The target is the bacterial peptidoglycan-associated lipoprotein Pal.

Target sequence: MVYFAYDKSIITTAFGEVIQKNYEWITENPDVQIQLEGHCDERGTNEYNLALGERRAKAVFDYLISLGASPSQFSLVSFGEERPADQGSNEVAWRKNRRVEFTRL

Starting binder: SREEIKKLKKDVLKILKSLMKEIMENGSLAEETDDKEEAKKYYSRAEELMDIFSAFAELYFKLYEMLQ

None of these binders has been made or tested; all structures and binding effects are predictions.

## Mutant 1: L16S, M24Y, F53H

Binder L16 rests on target S66, M24 on target I11, T12, T13 and Y63, and F53 on target D62 and S66. With all three changed, predicted binding gets much worse than for the starting design. No reliable complex emerges, so the cause cannot be assigned, and the start remains the current lead.

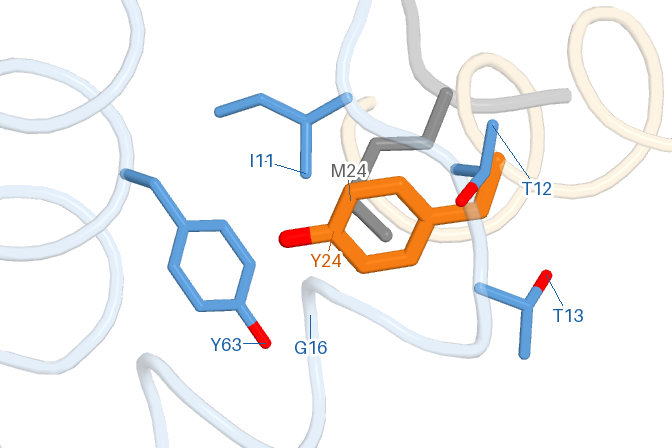
M24Y near target I11, T12, T13 and Y63, with the old side chain gray, the new one orange and target residues blue. Throughout, dashed lines are the polar contacts of just the one model drawn; some don't hold up in repeat predictions, and the text doesn't count them.

## Mutant 2: S28D

Binder S28 hydrogen-bonds to the backbone and side chain of target T13. S28D makes predicted binding stronger and is carried forward. Aspartate keeps these bonds and also presses against T13, which binder M24 stops touching. A short carboxylate may suit the threonine's hydrogen-bond donors.

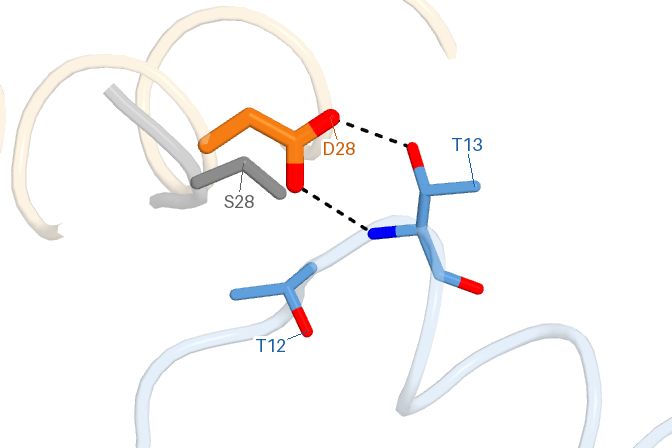
S28D beside target T12 and T13.

## Mutant 3: M50L, F53H, Y64W

Binder M50 touches target A59, F53 covers target D62 and S66, and Y64 hydrogen-bonds to target S70 and lies against P71. With these changes, the target is expected to find the binder a far looser partner than the current lead. L50 only grazes target D62, H53 hydrogen-bonds to S66, and W64 shifts to P71 and S72. Binder K17 loses its bond to the target S66 backbone, so disruption around that serine may contribute.

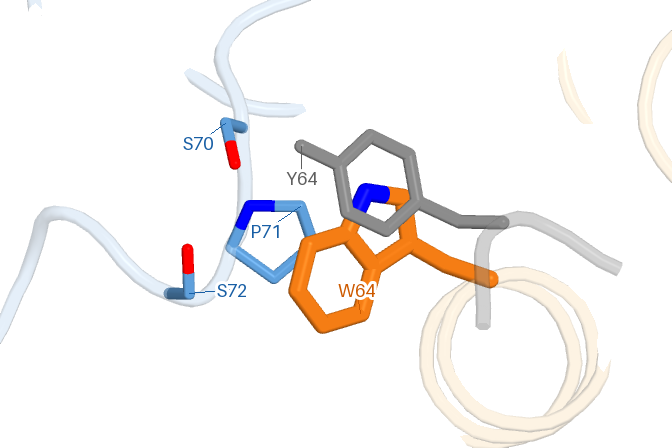
Y64W with target S70, P71 and S72.

## Mutant 4: Y64W

Here binder Y64, which contacts target S70 and P71, changes alone. With Y64W, the binder is predicted to track the current lead closely, and the change is not kept. Tryptophan lies on target P71 and S72, and its broader ring perhaps offsets the lost hydrogen bond to S70.

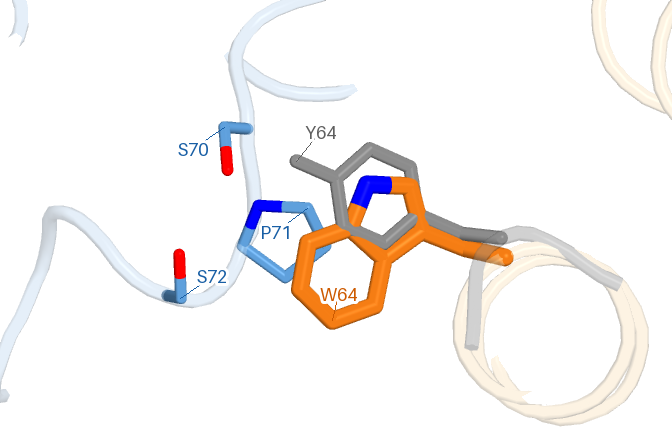
Y64W alongside target S70, P71 and S72.

## Mutant 5: L13F, D28F, F53T

Binder L13 touches target S66 and G68, D28 bonds to target T13, and F53 lies over target D62 and S66. The combination is a large computed loss for binding. F13 keeps leucine's partners, but F28 cannot hydrogen-bond through its side chain and T53 scarcely reaches target D62. Either could matter, as could binder K17 losing its bond to target S66.

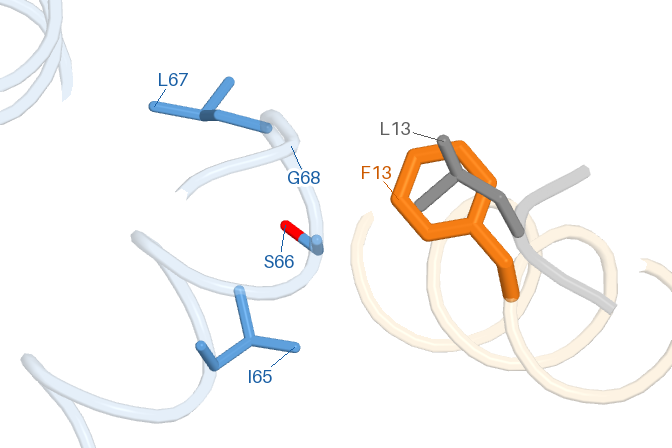
L13F near target I65, S66, L67 and G68.

## Mutant 6: M20F, K21Q, G27M

Binder M20 sits among target I11, D62, Y63 and S66, K21 has no steady partner, and G27 brushes target I10, I11 and T12. In the prediction, this mutant's binding is severely impaired. It finds no convincing placement, possibly because larger side chains at 20 and 27 crowd the interface.

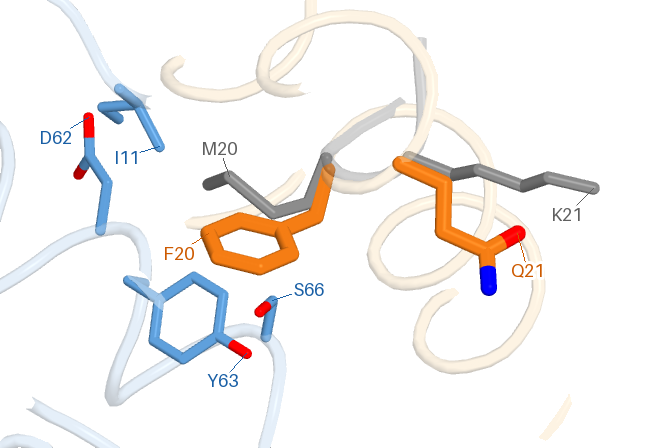
M20F and K21Q overlaid on the earlier design's pose, with target I11, D62, Y63 and S66.

## Mutant 7: F53H

Binder F53, resting on target D62 and S66, now changes alone. With F53H, predicted binding gets much worse. Histidine still touches target D62 and hydrogen-bonds to S66, while binder Y64 loses its bond to target S70. In this background, the new bond apparently fails to replace phenylalanine's packing.

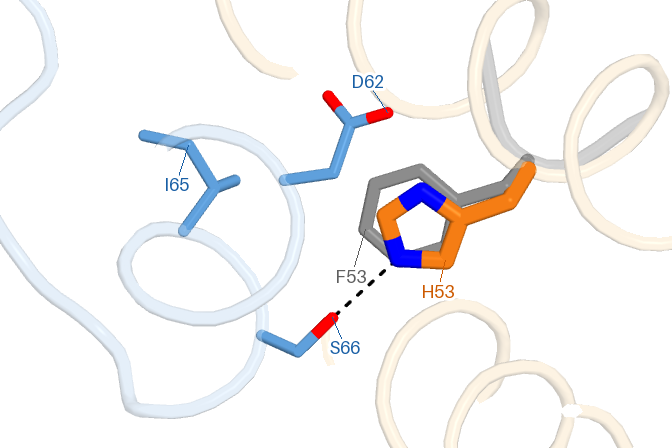
F53H facing target D62, I65 and S66.

## Mutant 8: Y43R

Binder Y43 leans on target K8 and I10. Y43R makes no real difference to predicted binding, and the current lead stands. Arginine keeps the I10 contact but brings positive charge near K8, a clash its flexible side chain may be able to tolerate.

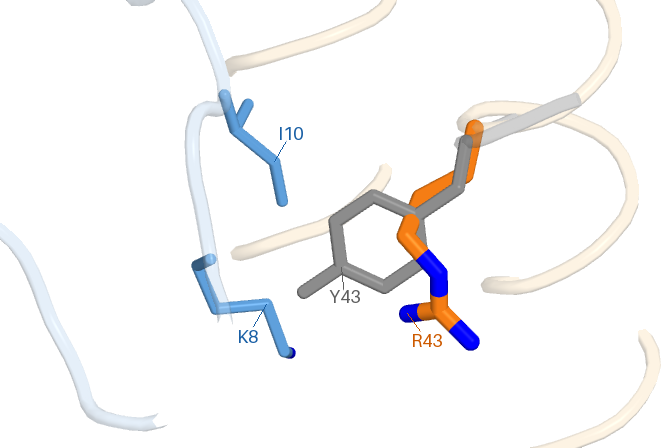
Y43R next to target K8 and I10.

## Mutant 9: M20A, F53H, Y64W

Binder M20 and F53 both touch target D62 and S66, with M20 also reaching I11 and Y63; binder Y64 contacts target S70 and P71. With these changes, the target is expected to find the binder a tighter partner, and all three are carried forward.

A20 touches only target Y63, H53 hydrogen-bonds to S66, and W64 covers P71 and S72. Binder L16 and M24 regain target S66 and T13, respectively, and binder E47 forms a salt bridge with target K8. Since F53H alone is damaging and Y64W neutral, shrinking residue 20 may let the helices settle in a way that accommodates histidine. M20A is not tried alone, however.

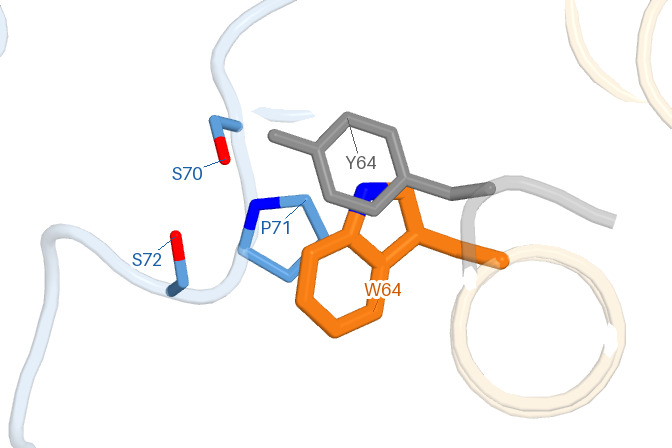
Y64W and target S70, P71 and S72.

## Mutant 10: L8A, D34G, M50L

Binder L8 and the loop residue D34 have no steady target contacts, while M50 now rests on target S9 and I10. With these changes included, the binder is predicted to outbind the current lead, and replaces it. L50 keeps methionine's partners, and A8 and G34 make no lasting contact. Binder E31 gains target T12 and binder E58 gains target K58, though binder Y43 leaves target I10. These shifts do not reveal which change helps.

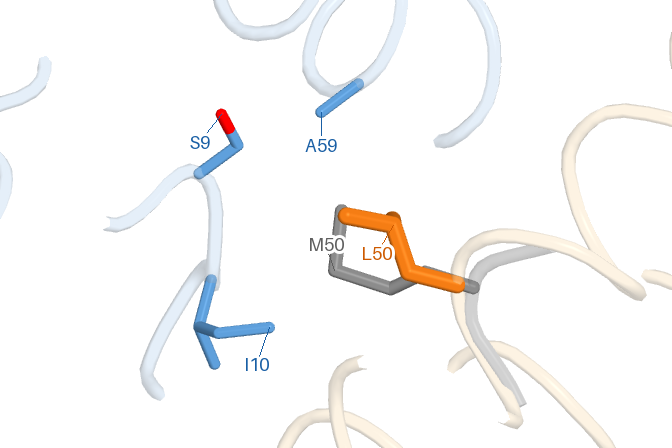
M50L near target S9, I10 and A59.

## Mutant 11: F61I

Binder F61 touches target P71. F61I is a predicted gain for binding and joins the current lead. Isoleucine reaches target F61 as well as P71, suggesting that a compact, branched side chain fits this hydrophobic patch better. The gain comes despite binder E58 sitting near the like charge of target D62.

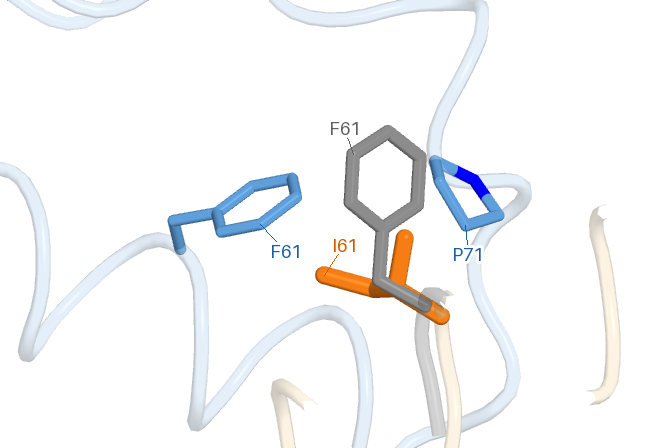
Binder F61I with target F61 and P71.

## Mutant 12: I23E, G27S, E31K

Binder I23 skims target I10 and I11, G27 skims I10 and T12, and E31 rests on T12. Predicted binding of this mutant is heavily impaired. No dependable complex forms. Placing a charge beside the target's isoleucines is one plausible cause, as is crowding at binder position 27.

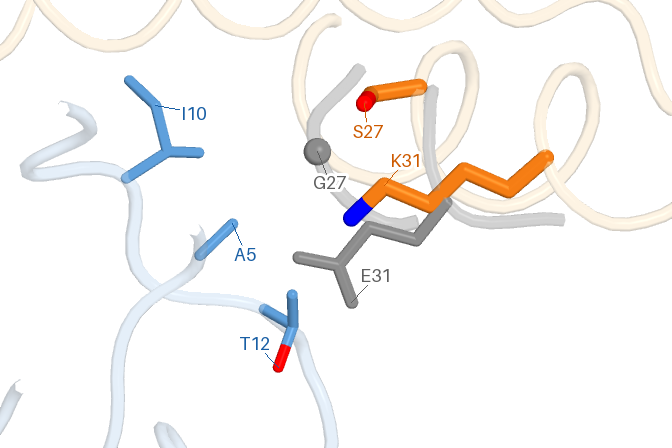
E31K and G27S overlaid on the earlier design's pose, with target A5, I10 and T12.

## Mutant 13: L13I, M24F, E47F

Binder L13 touches target S66, M24 spans target I11 to T13 and Y63, and E47 pairs with target K8. When these change together, predicted binding gets far worse, with no trustworthy placement. Phenylalanine at 47 cannot form the salt bridge, and, as in mutant 1, a rigid ring at 24 may fit less well than flexible methionine.

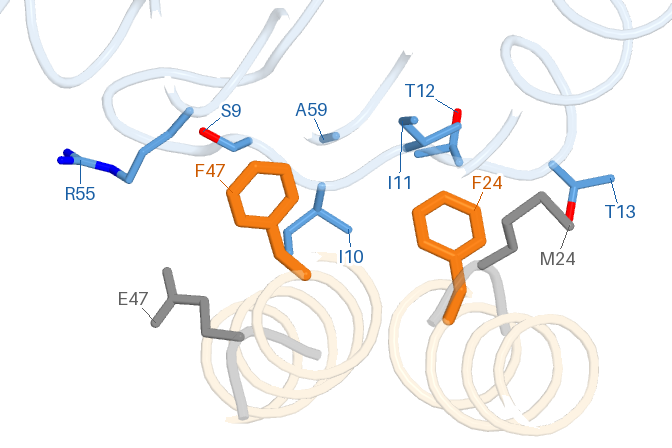
M24F and E47F overlaid on the earlier design's pose, with target S9 to T13, R55 and A59.

## Mutant 14: D28S

Binder D28 hydrogen-bonds to target T13 and presses against it. Reverting to serine makes predicted binding essentially no different, so D28 stays. Serine keeps the side-chain and backbone bonds but loses the packing. Aspartate's earlier advantage thus seems to depend on the rest of the interface.

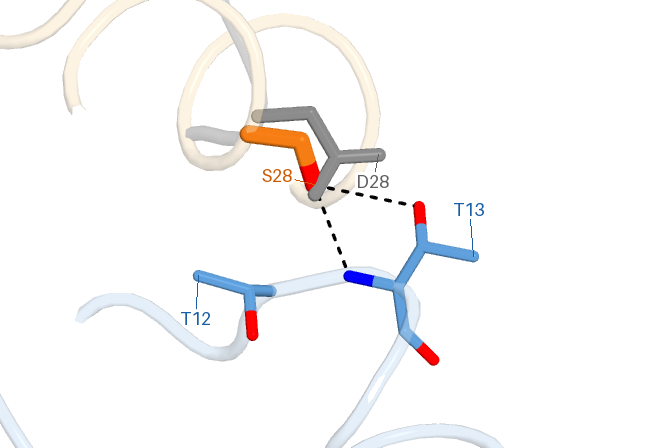
D28S beside target T12 and T13.

## Mutant 15: D28E

Binder D28 bonds to both the side chain and backbone of target T13. With D28E, the target is expected to find the binder a looser partner. Glutamate still bonds to the threonine's side chain but misses its backbone, and binder M24 loses target I11. The extra methylene probably carries the carboxylate too far.

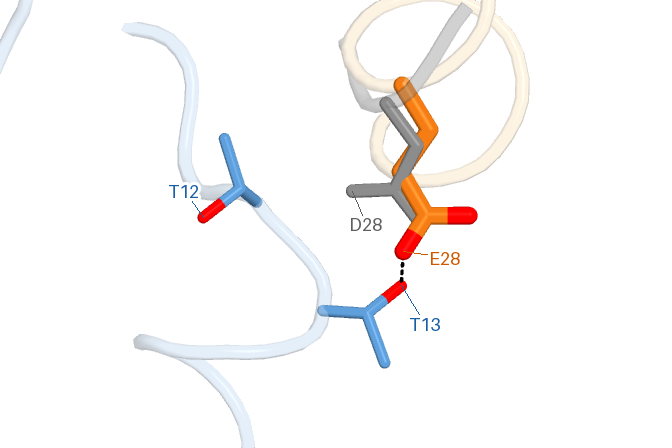
D28E beside target T12 and T13.

## Mutant 16: L13Q, E31D, A46V

Binder L13, E31 and A46 rest on target S66, T12 and I10, respectively. With these changes, the binder is predicted to fall far short of the current lead. Q13 hydrogen-bonds to the target S66 backbone while binder K17 ceases to, D31 hardly reaches T12, and V46 stays on I10. Binder E47 also loses its salt bridge to target K8. The lost interactions probably outweigh the new bond.

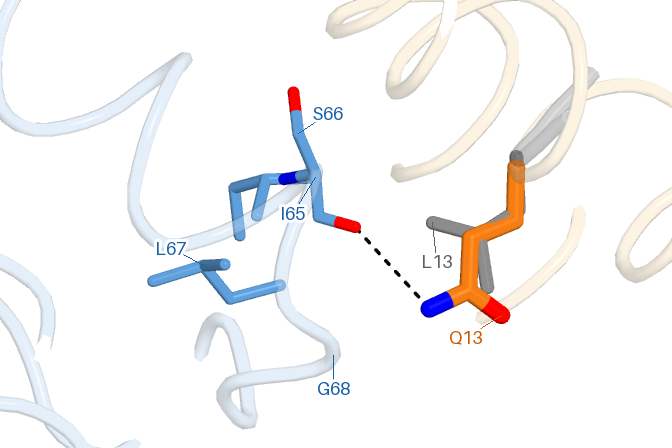
L13Q near target I65, S66, L67 and G68.

## The resulting design

The best design is mutant 11, carrying L8A, M20A, S28D, D34G, M50L, F53H, F61I and Y64W. Its modelled interface is confident, and its predicted binding is far better than the start's.

Final binder: SREEIKKAKKDVLKILKSLAKEIMENGDLAEETGDKEEAKKYYSRAEELLDIHSAFAELYIKLWEMLQ

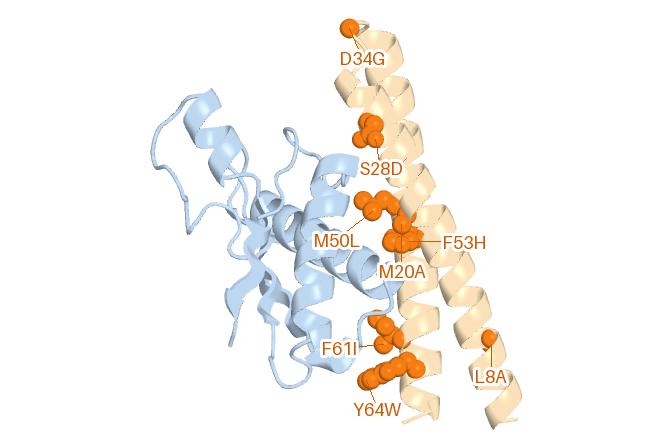
The whole final complex, with the target pale blue, the binder pale orange and side chains that differ from the start as orange spheres.

## What Pal wants from a binder

On the binder's first helix, the predictions favor leucines at 13 and 16 against target S66, with K17 bonding to that serine's backbone. They favor flexible M24 across target I11 to T13 and Y63, and a short polar residue at 28, aspartate or serine, that reaches both the side chain and backbone of target T13.

On the second helix, the favored design pairs E47 with target K8, lays L50 on target S9 and bonds S54 to target K58. Isoleucine at 61 suits target F61 and P71, and either tyrosine or tryptophan at 64 can cover P71. Histidine at 53 is favored only in designs that also carry A20 and W64.

The predictions argue against glutamate at 28 and against F53H on its own. Less certainly, because these changes appear only in combinations, they disfavor aromatic rings at 20, 24 and 28, anything larger than glycine at 27, and giving up the K17 or E47 interactions.